# Substitutions in a nanobody directed at a ribonuclease P protein

The target was the protein component of ribonuclease P from an unclassified Desulfotomaculum.

Target sequence: MSSCFRIIKKNREFRWVFRVGRSVSNSSLVLYIRRNKDSSEKRFGFSVGKKVGKAVVRNRVKRLLKEICRVNKEVFPCGNDYVIIARKSAALENYHTLLDKLFLLLKKNQGGRAAGKASLGKTSLGKT

Starting nanobody, numbered sequentially along the chain: EVQLVESGGGLVQAGGSLRLSCVASGIILRLHLIAWYRQPPGNERDWVATIVGELTFYADSVKGRFTVSRDNAKNTLYLQMNSLEPEDTATYYCWDKYNKIWGQGTLVTVSS

A model of the two together, with the target as the first chain:
């Protein structure tokens, strides 16, 4: 029905996802995922901090990440908020590299969900 | 000129298998974002599967039954369809998201 590509803009919403969402990361990106209330909706937030570079570089990286998600929204399951954080090494990466790395994170989350005990076990597999 | 040509469709009984091919010319498939879609009779095109590099993604309705793969030497994308059901009856297309080009489609009919 409605498969909108919606952008998270409010700082409170970003902080909420960071607080309660689960995350996966690689050298270039961090992906936070949180279940949202509307199982038919998905929303995307993009965070590119100053450590990535000057404004021109940050705007380019953010634009690339937005386009990757827009074009490929079908591969992101509905019912979730997704926040993508660019790390420093993203500054030098092109569309295809960012695409590959983001999709690796999405796949890692799916595998982590299938082995959710082990993934959550990062915090609970500690021998404490 | 960029072309995508699907083949391998046909009539198959429920529970059967088919392998579809999408042969590309004018592009290098590995460097493009290519997806399989299908259009059931009287309906809109639905996403089936996407391959990016070595990563594959599937619609929930086909997960576990369909497998997408690519042969880089033949510049060919495959869709292996197992455990076919009548609801899988559709024209199957490959789609190049970068060039916005569809193939002509190949018809799959699954009978009970």

All structures and changes in binding described here were computed, and none was measured in the laboratory.

## Phenylalanine in place of Tyr98

The first step put phenylalanine in place of Tyr98 in the binder's CDR3, and the predicted effect was negative. The tyrosine had rested against target Tyr95. Phenylalanine kept the ring and lacked only the hydroxyl, yet the variant could not be placed reliably on the target. The old contact did not explain this sensitivity.

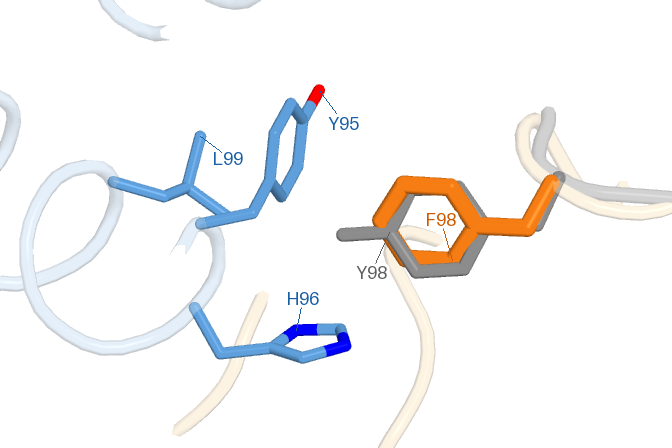
Phenylalanine in place of Tyr98, laid onto the parent's pose near target Tyr95, His96 and Leu99, with the old side chain gray, the new one orange and target residues blue. These views use one predicted model apiece and draw its polar contacts as dashes; the text follows the consensus of the predictions, so the two can differ.

## Lysine in place of Tyr98

Lysine in place of binder Tyr98 also had a negative predicted effect. A flexible, charged chain replaced the ring that had met target Tyr95, and no dependable binding arrangement emerged.

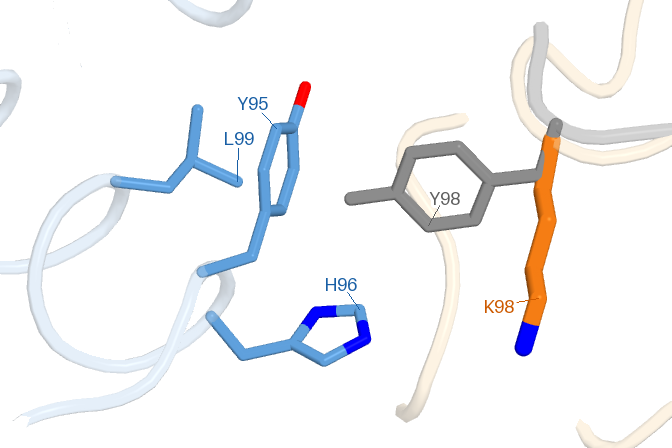
Lysine in place of Tyr98, laid onto the parent's pose near target Tyr95, His96 and Leu99.

## Arginine in place of Tyr98

With arginine in place of binder Tyr98, the predicted effect was again negative. Its flat guanidinium group can stack on aromatic rings such as that of target Tyr95, but the modelled complex was too uncertain to show any such contact.

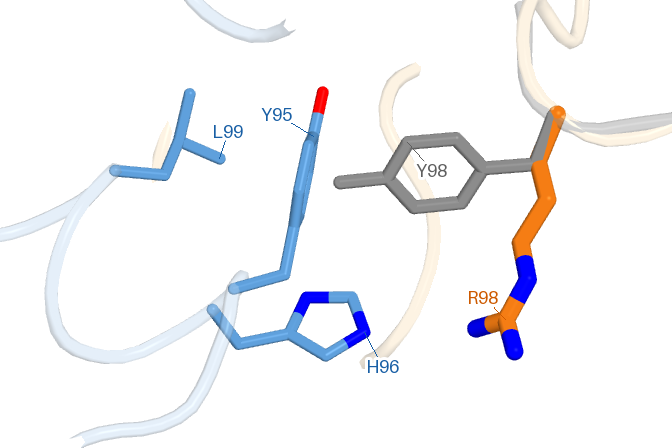
Arginine in place of Tyr98, laid onto the parent's pose near target Tyr95, His96 and Leu99.

## Glycine in place of Tyr98

Glycine in place of binder Tyr98 was negative in its predicted effect. It removed the side chain that had touched target Tyr95 and left the binder's position unresolved. The starting interface seemed to depend on tyrosine specifically, or perhaps was easily upset. The starting design remained the parent sequence.

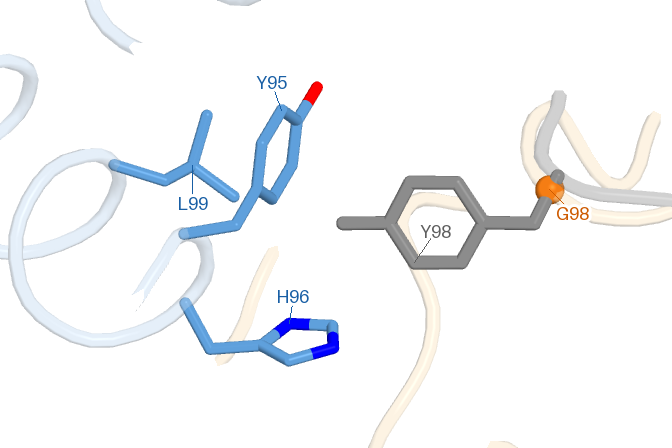
Glycine in place of Tyr98, laid onto the parent's pose near target Tyr95, His96 and Leu99.

## Tyrosine in place of Val52

The next step put tyrosine in place of Val52 in the binder's CDR2, with a positive predicted effect. Valine had lain against target Leu99 and Phe103. Tyrosine kept those contacts and also reached target Asp100, forming a hydrogen bond with it. The binder shifted, and its Leu33 came against target Phe103.

A ring tipped with a hydroxyl plausibly suited a site where a carboxylate bordered a hydrophobic surface. This variant became the parent sequence.

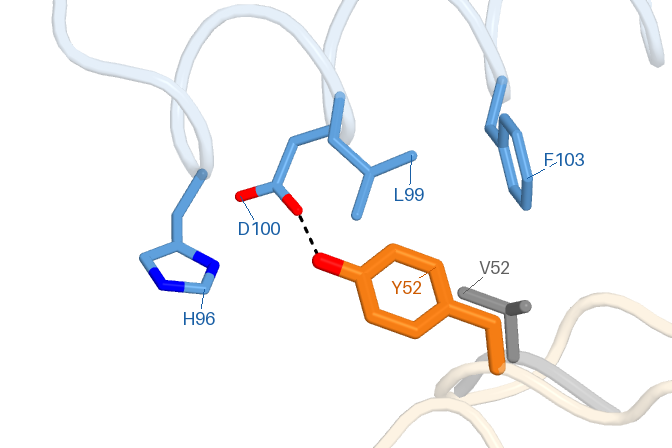
Tyrosine in place of Val52, with the old binder laid onto the new pose near target His96, Leu99, Asp100 and Phe103.

## Tryptophan in place of Thr56

Tryptophan in place of Thr56, also in the binder's CDR2, had an essentially neutral predicted effect. The pose moved and a hydrogen bond to the backbone of target Gly121 disappeared, but the bond from the binder's backbone to target Lys107 survived. That interaction needed no particular side chain, which may explain the tolerance. Threonine was retained.

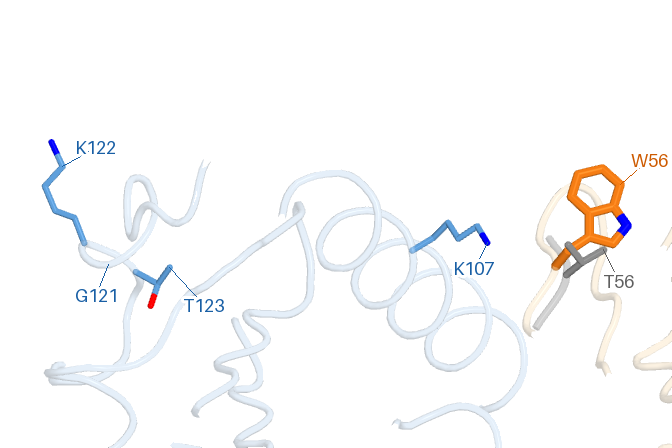
Tryptophan in place of Thr56, shown with target Lys107, Gly121, Lys122 and Thr123.

## Methionine in place of Leu33

The predicted effect of methionine in place of Leu33, in the binder's CDR1, was positive. Leucine had touched target Leu99 and Phe103, and methionine extended the contact to target Asn72. Its longer, unbranched chain probably followed this surface more closely.

The gain came even though binder Thr50 lost its packing against target Val75 and binder Tyr98 drew away from target His96. Met33 joined Tyr52 in the parent sequence.

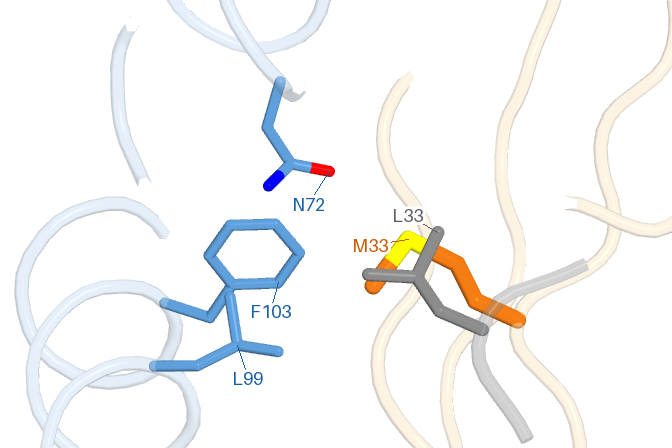
Methionine in place of Leu33, shown with target Asn72, Leu99 and Phe103.

## Valine in place of Tyr52

Valine in place of binder Tyr52 restored the original residue, and the predicted effect was strongly negative. Without the ring against target Leu99 and Phe103 and the hydrogen bond to target Asp100, the complex had no trustworthy arrangement. Met33 evidently could not compensate, and Tyr52 stayed.

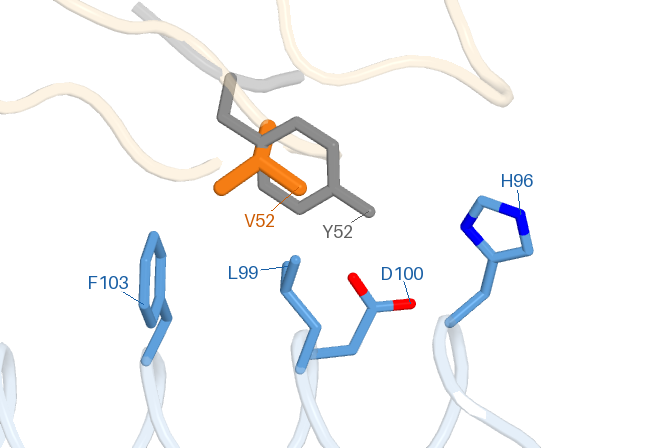
Valine in place of Tyr52, shown with target His96, Leu99, Asp100 and Phe103.

## Arginine in place of Gly53

Arginine in place of Gly53, in the binder's CDR2, produced a positive predicted effect. Glycine had made no consistent contact with the target. In a shifted pose, arginine lay against target Asp100 and formed a salt bridge with it.

The likely benefit was that an unused position now supplied a complementary charge to the carboxylate already engaged by binder Tyr52. The parent sequence thereafter carried Met33, Tyr52 and Arg53.

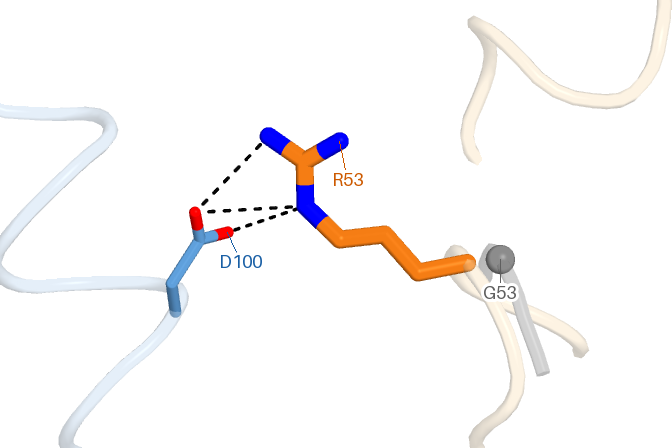
Arginine in place of Gly53, shown with target Asp100.

## Serine in place of Thr50

Serine in place of Thr50, in the binder's CDR2, had a strongly negative predicted effect. Both residues only grazed target Val75, and the visible changes lay elsewhere. The binder moved, its Met33 lost contact with target Asn72 and Leu99, and its Tyr98 returned to target His96.

Threonine's methyl group may therefore have supported the surrounding packing while contributing little direct contact. The substitution was discarded.

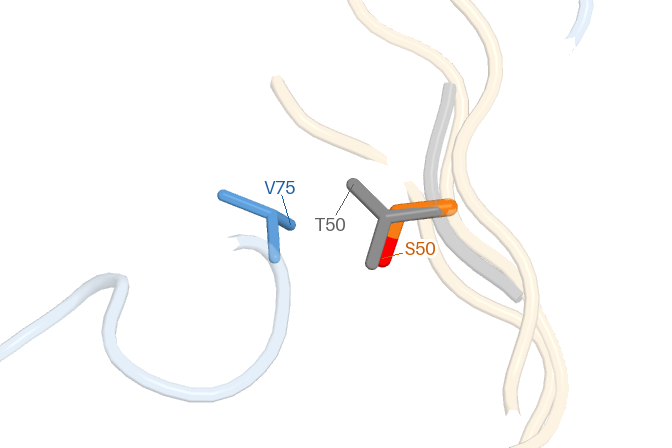
Serine in place of Thr50, with the old binder laid onto the new pose near target Val75.

## Histidine in place of Leu31

For histidine in place of Leu31, in the binder's CDR1, the predicted effect was neutral. Neither side chain engaged the target consistently, so the change in polarity presumably had little to act on. The parent sequence kept leucine.

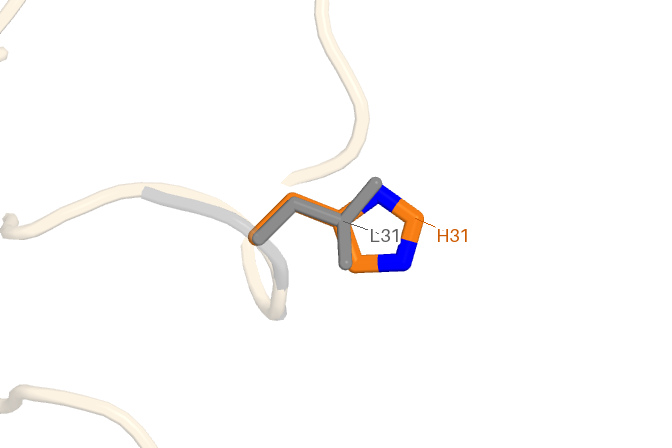
Histidine in place of Leu31, with no target residue close enough to be drawn.

## Tyrosine in place of Phe57

This step put tyrosine in place of Phe57 in the binder's CDR2, and the predicted effect was strongly negative. Phenylalanine had nestled against target Val75, Phe103 and Leu106. Tyrosine preserved those contacts, reached target Gln110 and formed a hydrogen bond to the backbone of target Phe103.

The added contacts did not account for the loss. One possibility was that accommodating a polar hydroxyl at this hydrophobic site cost more than the new bond returned. Phe57 was kept.

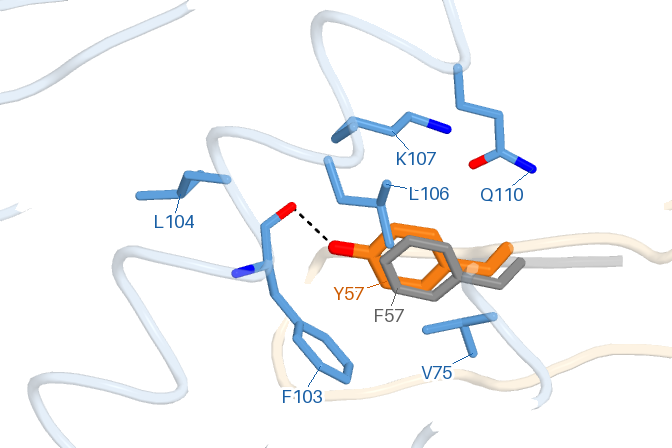
Tyrosine in place of Phe57, shown with target Val75, Phe103, Leu104, Leu106, Lys107 and Gln110.

## Isoleucine in place of Tyr52

A strongly negative predicted effect followed from isoleucine in place of binder Tyr52. Isoleucine still touched target Phe103, but gave up Leu99 and Asp100, including the hydrogen bond. Binder Met33 also lost target Phe103, although binder Thr50 settled against target Val75. Hydrophobic character alone appeared insufficient without tyrosine's reach and hydroxyl, and the variant was set aside.

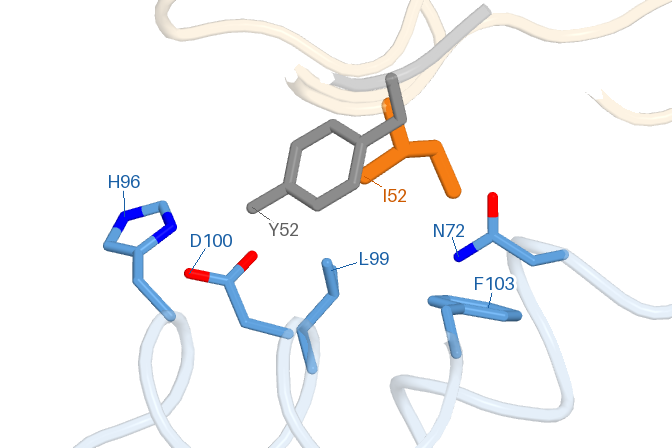
Isoleucine in place of Tyr52, shown with target Asn72, His96, Leu99, Asp100 and Phe103.

## Serine in place of Phe57

With serine in place of binder Phe57, the predicted effect was strongly negative, and the binder could no longer be positioned with confidence. A small polar side chain was probably unable to cover target Val75, Phe103 and Leu106 as the ring had. The parent sequence was unchanged.

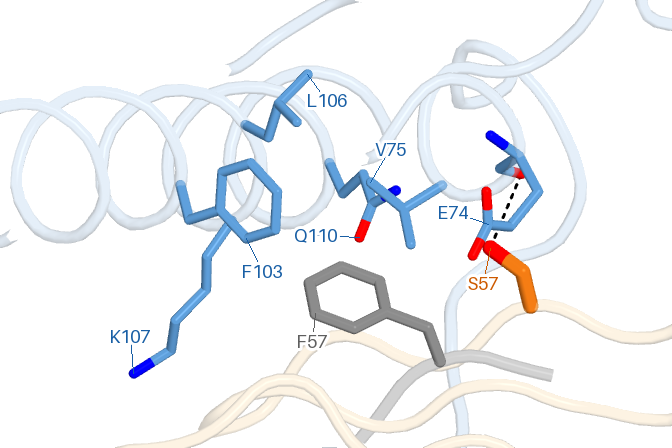
Serine in place of Phe57, shown with target Glu74, Val75, Phe103, Leu106, Lys107 and Gln110.

## Valine in place of Tyr52, alongside Arg53

Valine in place of binder Tyr52, now with Arg53 present, again had a strongly negative predicted effect. This time a pose was obtained, in which valine touched only target Phe103. The contact with target Leu99 and the hydrogen bond to target Asp100 were gone. The neighboring arginine apparently could not take over tyrosine's role, so Tyr52 remained.

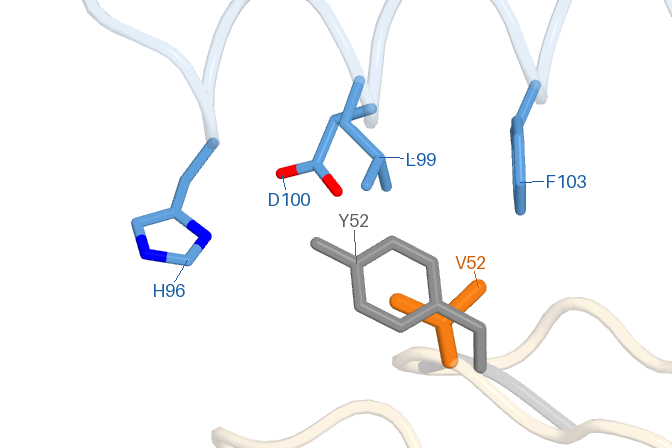
Valine in place of Tyr52, shown with target His96, Leu99, Asp100 and Phe103.

## Lysine in place of Phe57

The predicted effect of lysine in place of binder Phe57 was strongly negative, and no reliable complex emerged. Lysine offered a charged, flexible chain where the ring had met target Val75, Phe103 and Leu106. Together with tyrosine and serine, it suggested that this site disfavored polar groups on large and small side chains alike. Phenylalanine stayed.

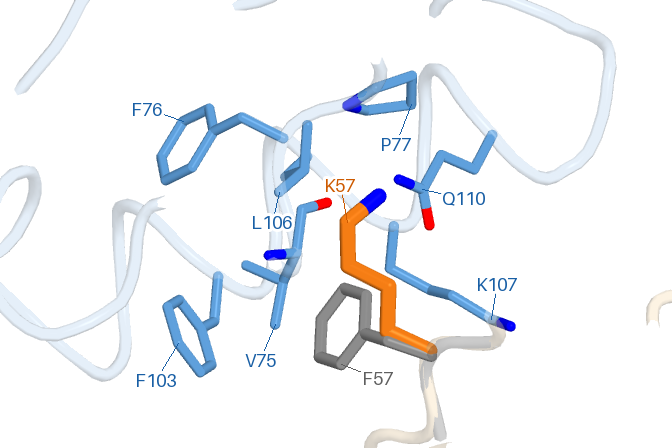
Lysine in place of Phe57, laid onto the parent's pose near target Val75, Phe76, Pro77, Phe103, Leu106, Lys107 and Gln110.

## Valine in place of Thr50

Valine in place of binder Thr50 was approximately neutral in its predicted effect. Like threonine, it only brushed target Val75. Valine kept the branched shape without the hydroxyl, whereas serine had kept the hydroxyl without the branch, so shape seemed the more important property. Threonine remained in the parent sequence.

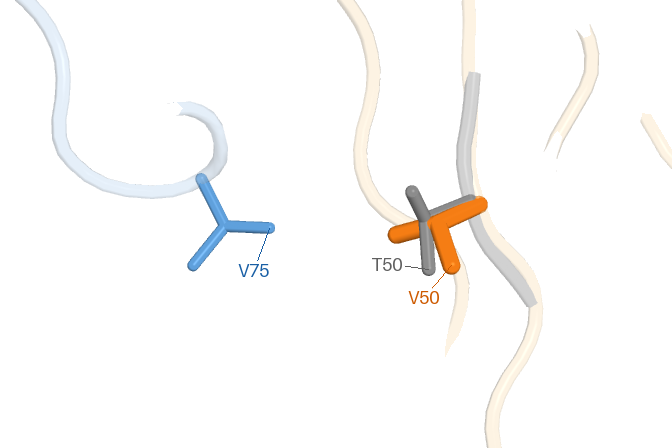
Valine in place of Thr50, shown with target Val75.

## The resulting design

The best design carried methionine in place of Leu33, tyrosine in place of Val52 and arginine in place of Gly53. Its predicted binding was far better than that of the starting nanobody, and its interface was modelled with confidence.

Final sequence: EVQLVESGGGLVQAGGSLRLSCVASGIILRLHMIAWYRQPPGNERDWVATIYRELTFYADSVKGRFTVSRDNAKNTLYLQMNSLEPEDTATYYCWDKYNKIWGQGTLVTVSS

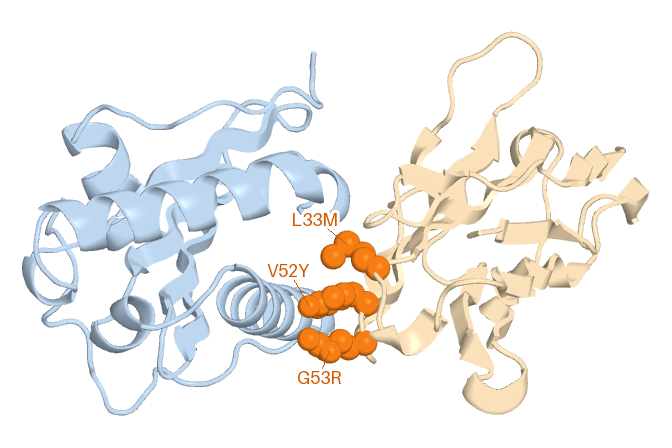
The whole final complex, with the target pale blue, the binder pale orange and the side chains that differ from the start shown as orange spheres.

## What the predictions favored

The predictions favored nonpolar coverage of a helical surface centered on target Phe103. Binder Phe57 supplied an aromatic ring against target Val75, Phe103 and Leu106, and binder Met33 a flexible hydrophobic chain across target Asn72, Leu99 and Phe103. Binder Leu55 met target Phe103, Leu104 and Lys107, while the framework residue Trp47 lay against target Glu74 and Val75, although neither was varied.

The acidic residues beside this surface were matched by hydrogen bond donors and positive charges. Target Asp100 was best served by tyrosine at binder position 52 together with arginine at 53. Binder Lys97, also never varied, formed a salt bridge with target Glu74 and a hydrogen bond to the backbone of target Val71. Binder position 56 bonded to target Lys107 through its backbone and tolerated tryptophan, while position 50 appeared to need a small branched residue, either threonine or valine.

The substitutions to avoid were short aliphatic side chains at binder position 52, polar or charged ones at 57, even tyrosine, and serine at 50. The predictions also favored keeping binder Tyr98, although it was tested only in the starting design and was not among the main contacts of the final interface.